Substitutions in a nanobody against the toxin RelE

The target was the addiction module toxin RelE from Thermodesulfobacteriota: MLRIFKTKWFSRFAQREGLANDKLLEALREIEHGLIDADYRGGLLKKRIAREGSGKSGGFRTIIAYRSETRCVFMFAFVKQDKANLNKSEVVEYRTAADIYL

The starting nanobody, numbered sequentially along its chain, was: EVQLVESGGGLVQAGDSLRLSCTASGRISDAATTAWFRQAPGKEREFVSVIIDAFDYTDYADSVRGRFSISADSAKNTVYLQMNSLKPEDTAVYYCAVADRPLFVSRRLLGPYDHWGQGTQVTVSS

Predicted structure:
């Protein structure tokens, strides 16, 4: 069975932003069907999560470590107004974290 | 803008313990990396320990693994280094350093750290 985790950072973010676990599970189901917004390789991916009543192009950008049928770790997130994508240096750092978690 | 203040250094005997504190003034990223480095006279500054608290990650130099423990208290903007079973070779100025991002790959390098404290002297007599 797939095991689902949140980093301490992500847990704090989700609490502050009102991002409920049912939205995370919905995102995970989409990921399992290949619906992701960026593949950073090494199991690191970006997935948009909609806020209540808004489209998926709005809302949260989540950074996730994922290994099919094994593990999903919600690691980091940001909102569009603050950041659109990870830069190259950040991708390297978070991919290394994904390797540790997965 | 961000200032780091180390405290807790002093003169102790071999086998004693000390706890160093690094307190940040000003805003530091929730995803920050905090590390301790040390520099003995005439030697290069060397990595001691690191915490990326928001990601539950710690690491230690081999020379201190099992004797030193790093921890964070985010409510106080403070990182601690508990140093047990101190040896004369632990004698150095200990520096706290912070990067405003996670440093999983480069955690042991000096260059990536954006903010540095003034250092606190630890002296271990035999």
């Amino acid at each position: 069975m797939l095991r689902i985790f949140k980093t301490k950072w992500f847990s704090r973010f989700a609490q502050r932003e009102g991002l409920a676990n049912d939205k995370l599970l919905e995102a995970l189901r989409e990921i399992e069907h290949g619906l992701i917004d960026a593949d950073y390789r090494g199991g690191l991916l970006k997935k948009r999560i909609a806020r209540e009543g808004s489209g998926k192009s709005g809302g949260f950008r989540t950074i996730i470590a994922y290994r099919s049928e094994t593990r999903c770790v919600f690691m980091f997130a940001f909102v569009k107004q603050d950041k659109a994508n990870l830069n190259k240096s950040e991708v390297v750092e978070y991919r290394t974290a994904a390797d540790i978690y997965l | 803008e961000v200032q780091l203040v180390e405290s807790g250094g002093g003169l102790v005997q071999a086998g004693d313990s000390l706890r160093l504190s690094c307190t940040a003034s000003g805003r530091i990223s929730d995803a920050a990396t905090t590390a301790w480095f040390r520099q003995a006279p005439g030697k290069e500054r060397e990595f001691v320990s690191v915490i990326i608290d928001a990601f539950d990650y710690t690491d230690y130099a081999d020379s201190v693994r099992g004797r030193f423990s790093i921890s964070a208290d985010s409510a106080k903007n403070t990182v601690y280094l508990q140093m047990n079973s101190l040896k004369p070779e632990d004698t150095a100025v200990y520096y706290c350093a912070v990067a405003d991002r996670p440093l999983f790959v480069s955690r042991r390098l000096l260059g990536p750290y954006d903010h540095w404290g003034q250092g606190t002297q630890v002296t271990v007599s035999s």

All the structures and binding outcomes described here were computed, and none was measured.

With D53G/D56S, the nanobody was predicted to rank far below the starting design. Both CDR2 aspartates had formed salt bridges with K8, on a helix of the target, and the mutant could not be placed reliably on RelE. Removing the negative charge around that lysine was a plausible cause, although the two substitutions could not be judged separately. The starting design remained the current lead.

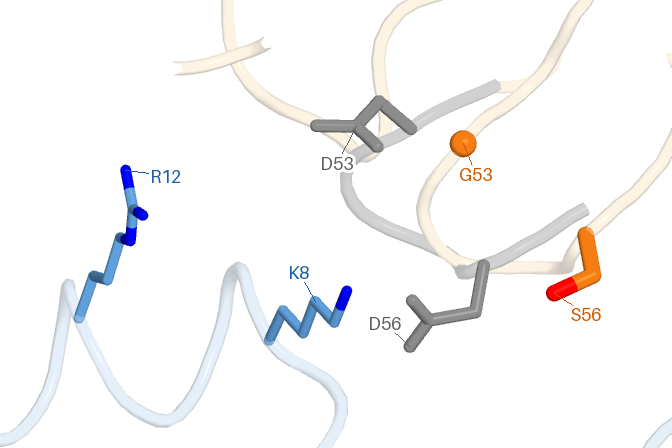
D53G/D56S beside target K8 and R12, with old side chains in gray, new ones in orange and target residues in blue. Dashes in these pictures mark polar contacts in a single prediction; some don't hold up in repeat predictions, and the text doesn't count them.

As a variant of the current lead, F55D/D56T was a much weaker binder in the prediction. F55 in CDR2 had rested against target T7, W9 and Y94, with its backbone hydrogen-bonded to target Y101. No dependable binding mode emerged, perhaps because the mutant put a charge into that largely aromatic patch while also removing the acid that had paired with target K8.

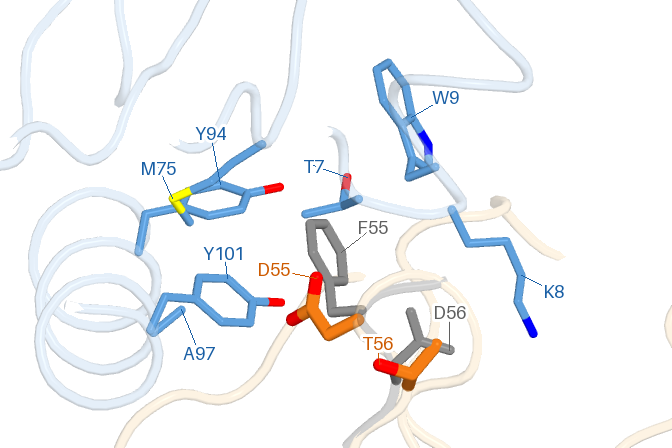
F55D/D56T overlaid on the earlier pose, with target T7, K8, W9, Y94 and Y101.

Introducing D53V/S106A was expected to weaken binding sharply. Binder D53 had paired with target K8, and S106 in CDR3 had hydrogen-bonded to E93 on another target helix. Neither valine nor alanine has a side chain capable of those interactions, which may explain why the position of the nanobody became uncertain.

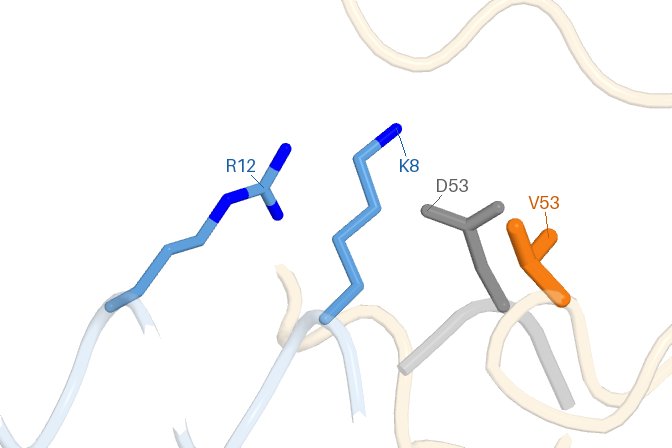
The D53V substitution near target K8 and R12.

With D53Y/F104W, the modelled binder fell far behind the current lead. F104 in CDR3 had lain against target T96 and A97, with its backbone hydrogen-bonded to target E93. Tryptophan may have been too bulky for that helical surface, and tyrosine could not replace the charge of binder D53 opposite target K8. There was no reliable complex in which to check either idea.

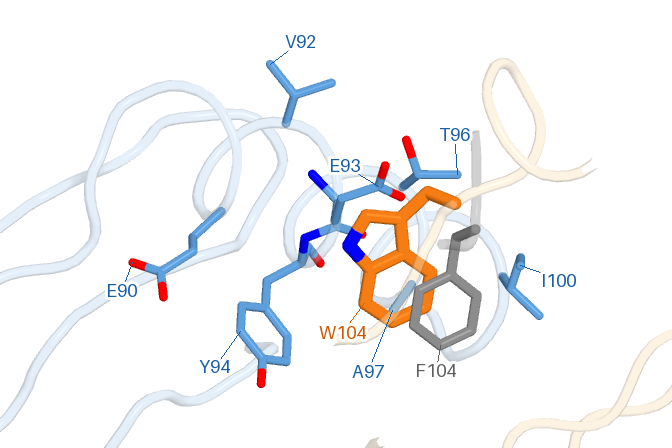
F104W superimposed on the earlier pose, alongside target E93, T96, A97 and I100.

The CDR1 mutant D30N/A31G was computed to be a far weaker binder than the current lead. Binder D30 had formed a salt bridge with target R16, whereas N30 leaned on target W9 and hydrogen-bonded to target R12. Binder residue 31 only grazed W9, whether alanine or glycine. The neutral contacts may have been a poor exchange for the charge pair, or glycine may have loosened the loop.

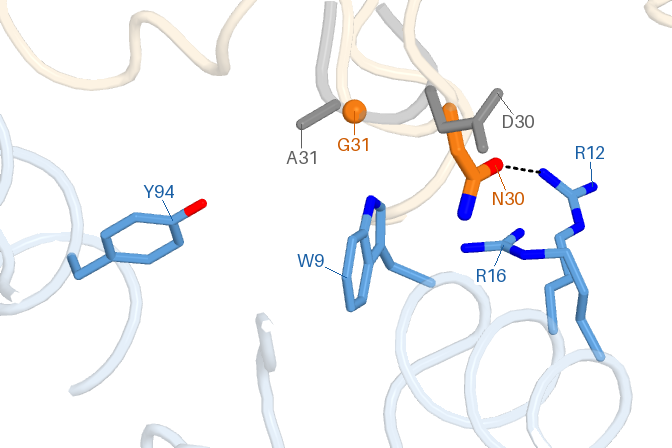
D30N/A31G with target W9, R12, R16 and Y94.

Putting F55P/V105I into the nanobody greatly reduced predicted binding and left no well-defined complex. Proline removed the ring that had met target T7, W9 and Y94, and it would also restrict the CDR2 backbone. V105 in CDR3 had sat against target V92, E93 and T96. Isoleucine was chemically the milder change, but its share of the loss was unknown.

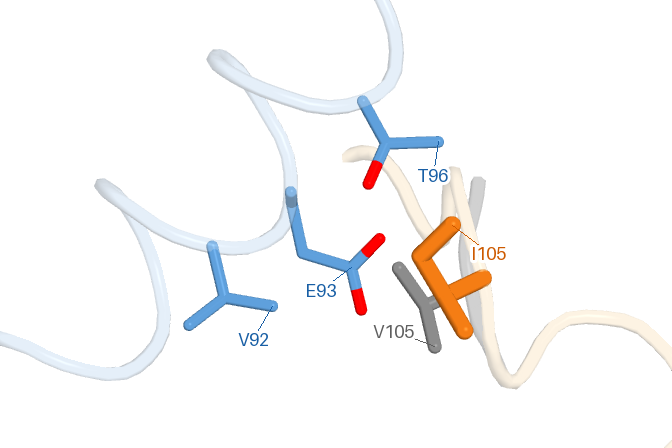
V105I laid over the earlier pose, next to target V92, E93 and T96.

With Y57E/F104L, the binder ranked far below the current lead in the calculation. Y57 in CDR2 had covered target I100, close to where binder F104 met target T96 and A97. The mutant found no convincing position. Losing both rings, and bringing a carboxylate toward an isoleucine, probably suited this mostly nonpolar face of the helix poorly.

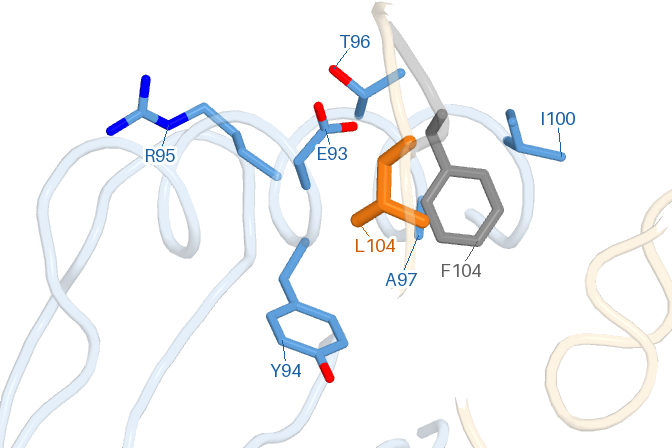
F104L placed on the earlier pose, with target E93, T96, A97 and I100.

As a variant of the current lead, A54G/S106N was predicted to be a stronger binder. A54 in CDR2 had made backbone-to-backbone hydrogen bonds with target K8 and W9, and had also packed against W9. Glycine kept the hydrogen bonds and gave up the packing. Nearby, binder D53 gained packing against K8, while binder D56 exchanged its salt bridge with that lysine for a hydrogen bond to its backbone. In CDR3, N106 only brushed target E93, to which the serine had hydrogen-bonded.

Removing the alanine methyl may have let CDR2 settle more comfortably against the helix, although neither substitution was tested alone. Both were carried forward, and A54G/S106N became the current lead.

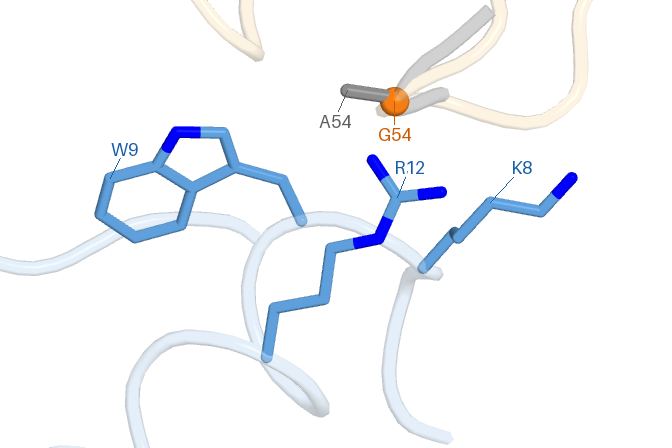
The A54G substitution beside target K8, W9 and R12.

Adding L103Y/F104L was expected to weaken binding severely. Binder L103 had made only glancing contact with target E93, whereas F104 in this lead lay across target T96, A97 and I100. The mutant had no trustworthy placement. Leucine may have covered the helix less well than the flat phenyl ring, though the larger tyrosine next door could also have disturbed CDR3.

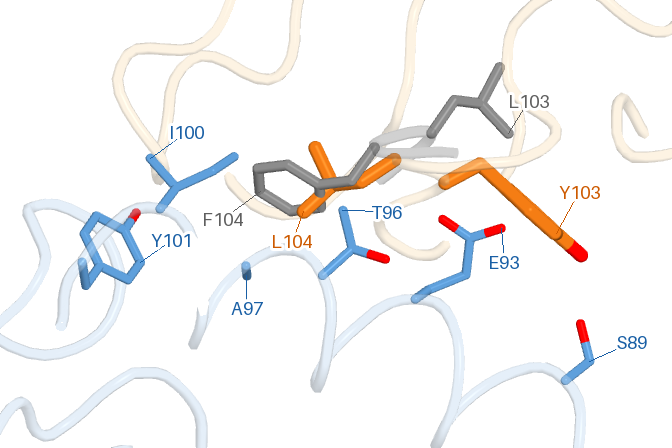
L103Y/F104L with target S89, E93, T96, A97 and I100.

With F104V/N106R, the predicted ranking dropped far below that of the current lead, and the binding mode was unresolved. A short, branched valine probably could not span the surface from target T96 to I100 as phenylalanine had. Binder N106 had scarcely reached target E93, and any attraction between the new arginine and that glutamate was evidently not enough to rescue the mutant.

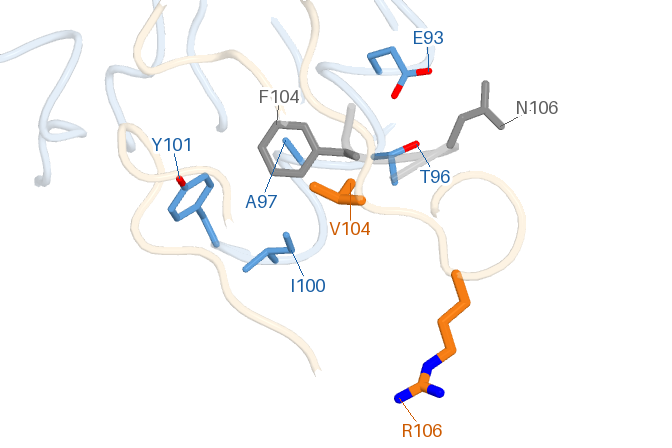
F104V/N106R near target E93, T96, A97 and I100.

Built on the current lead, A31T/V105N was a stronger binder in the model. In CDR1, T31 packed against target W9, which alanine had only skimmed. In CDR3, V105 had packed against target E93 and T96. N105 lost the packing on E93 but kept that on T96, along with the hydrogen bond from its own backbone to E93. It also added hydrogen bonds to T96 and to the backbone of target V92.

The amide seemed to suit the polar groups on this stretch of helix, and threonine offered the tryptophan more surface, so either could have produced the gain. The current lead now carried A31T/A54G/V105N/S106N.

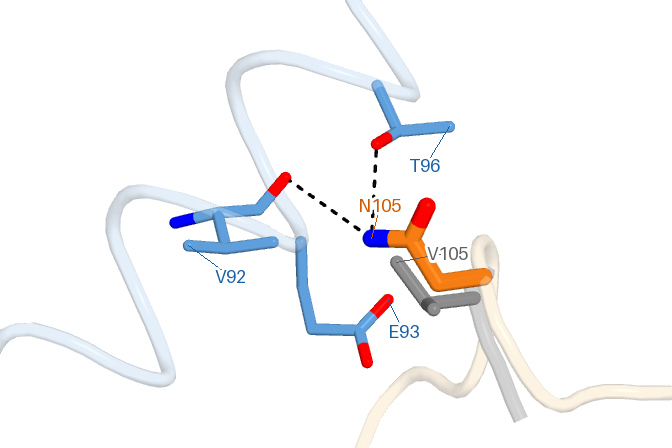
The V105N substitution with target V92, E93 and T96.

When D56Q/F104H was introduced, computed binding became much weaker. Binder D56 had hydrogen-bonded to the backbone of target K8, and binder F104 had covered target T96 and A97. No reliable pose remained. The longer glutamine may have missed the hydrogen-bond geometry, while histidine offered a smaller, more polar ring for packing.

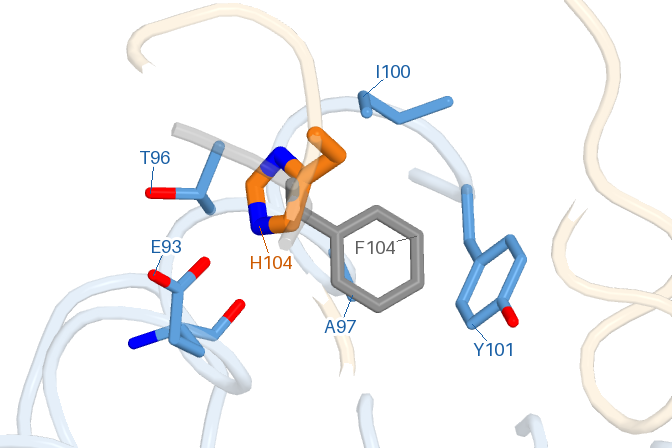
F104H overlaid on the earlier pose, beside target E93, T96, A97 and I100.

With D53G/G54V, the nanobody was predicted to sit far below the current lead. Glycine removed the side chain that had both packed and formed a salt bridge with target K8. Valine added bulk where the binder backbone had bonded directly to that of target K8 and W9. Crowding there would fit the earlier result with A54G, but the complex was too uncertain to show it.

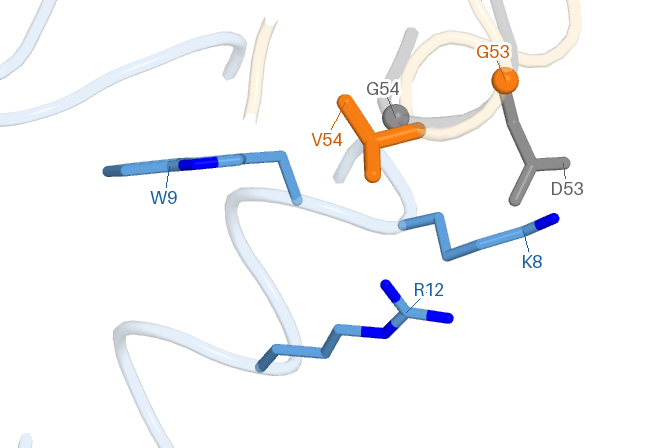
D53G/G54V next to target K8, W9 and R12.

As a variant of the current lead, F55M/N105F was modelled as a far weaker binder, with no settled orientation on RelE. In the lead, binder F55 nestled among target T7, W9, F76 and Y94, and a flexible methionine may have been a poor stand-in for a ring among aromatics. Phenylalanine at binder position 105 also lacked the amide suited to hydrogen bonding with target V92 and T96.

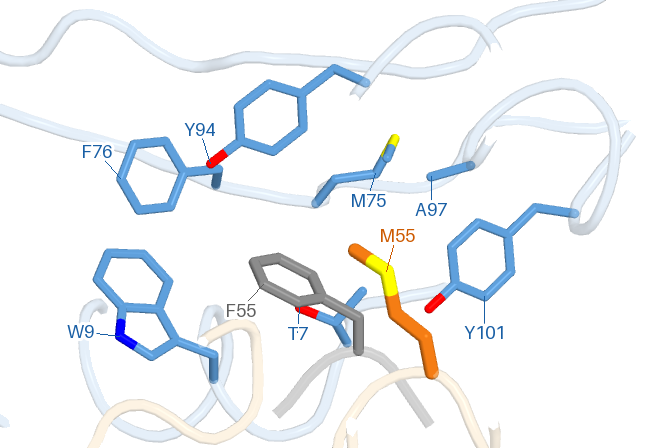
F55M among target T7, W9, M75, F76, Y94 and Y101.

Introducing D30E/L103P was predicted to impair binding greatly, and the nanobody adopted a different pose. Binder D30, which in this lead paired with target R12, gave way to a glutamate lying against target F5. Binder L103 had only grazed target E93, and P103 made no consistent contact. So small a lost contact hardly explained the result. Proline may have reshaped CDR3, or the lost salt bridge may have mattered.

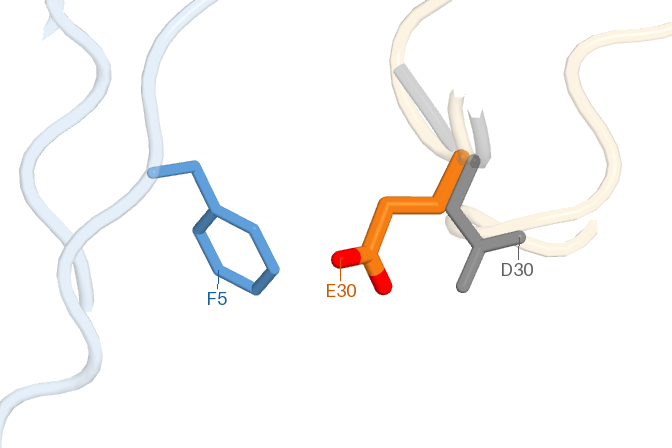
D30E beside target F5, with the old binder laid onto the new pose.

With F55I/F104W, the binder was expected to rank far beneath the current lead. Both positions stayed hydrophobic, yet no credible complex formed in the model. This suggested that shape mattered as well: branched isoleucine might not reproduce the ring's fit against target W9, F76 and Y94, and tryptophan might overfill the space over target T96 and A97.

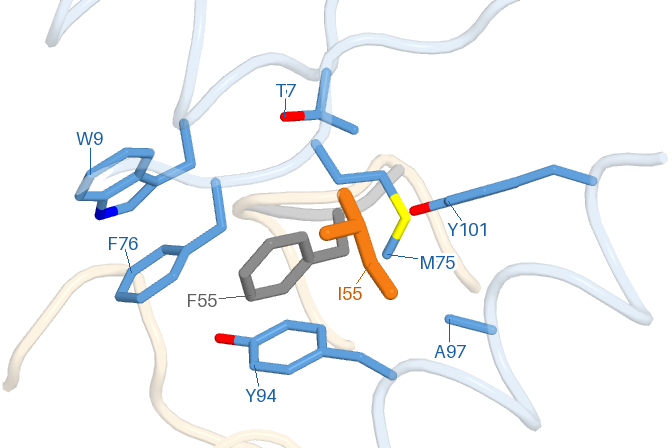
F55I superimposed on the earlier pose, with target T7, W9, F76, Y94 and Y101.

The D30G/F104R mutant was a much poorer predicted binder than the current lead. Glycine removed the acid that had paired with target R12, and arginine put a flexible, charged side chain where the phenyl ring had met target T96 and A97. Either change could have contributed, and the mutant's own contacts could not be assigned with confidence.

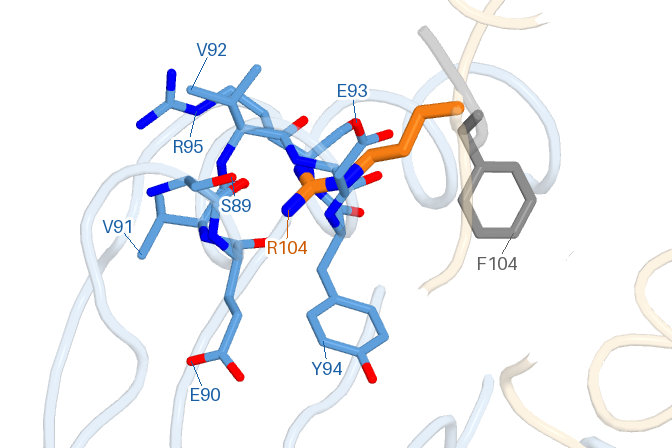
F104R laid over the earlier pose, near target residues S89 through R95.

Introducing D53E/F55L weakened modelled binding by a wide margin and left the pose undetermined. Glutamate kept the charge facing target K8 but lengthened the side chain, while leucine stayed nonpolar but offered no ring to target W9, F76 and Y94. At one or both positions, keeping the general chemistry was apparently not sufficient.

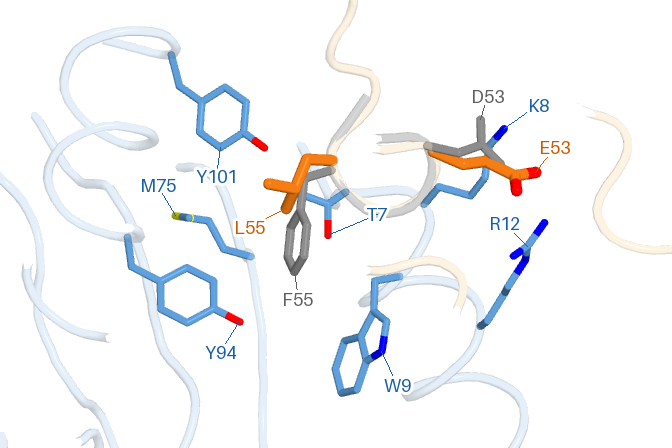
D53E/F55L placed on the earlier pose, with target T7, K8, W9, R12 and Y94.

The best design overall carried A31T/A54G/V105N/S106N and was predicted to bind far better than the starting nanobody, with a confidently modelled interface. Its sequence was: EVQLVESGGGLVQAGDSLRLSCTASGRISDTATTAWFRQAPGKEREFVSVIIDGFDYTDYADSVRGRFSISADSAKNTVYLQMNSLKPEDTAVYYCAVADRPLFNNRRLLGPYDHWGQGTQVTVSS

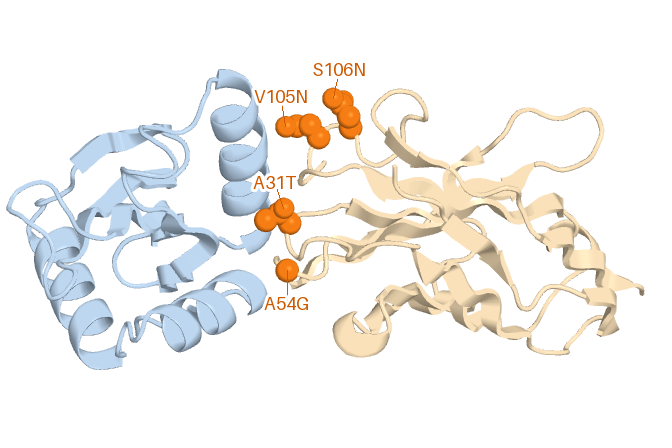
The whole final complex, with the target in pale blue, the binder in pale orange and the side chains changed by A31T/A54G/V105N/S106N as orange spheres.

Taken together, the predictions favored a binder that engaged two helical patches of RelE, one around K8, W9 and R12 and the other running from V92 to Y101. In CDR2, they favored an aspartate at 53 to pair with target K8, a glycine at 54 bonding backbone to backbone with target K8 and W9, and a phenylalanine at 55 among target T7, W9, F76 and Y94. Binder D56 and Y57 supported these by reaching the target's K8 backbone and I100, respectively.

In CDR3, the preferred arrangement had P102 against target Y94, a phenylalanine at 104 over target T96 and A97, and an asparagine at 105 to hydrogen-bond along the helix. Binder N106 was retained but made little contact. In CDR1, the predictions favored an aspartate at 30 facing a target arginine and a threonine at 31 against target W9.

The changes to avoid, on these predictions, were removing or lengthening the interface aspartates, adding bulk at binder position 54, putting new prolines into the contact loops, and replacing binder F55 or F104, even with another hydrophobic residue. Because every mutant carried a pair of substitutions, each preference at a single position remained an inference. The designs with improved predicted binding kept the aspartates and both phenylalanines in place and adjusted the small side chains beside them.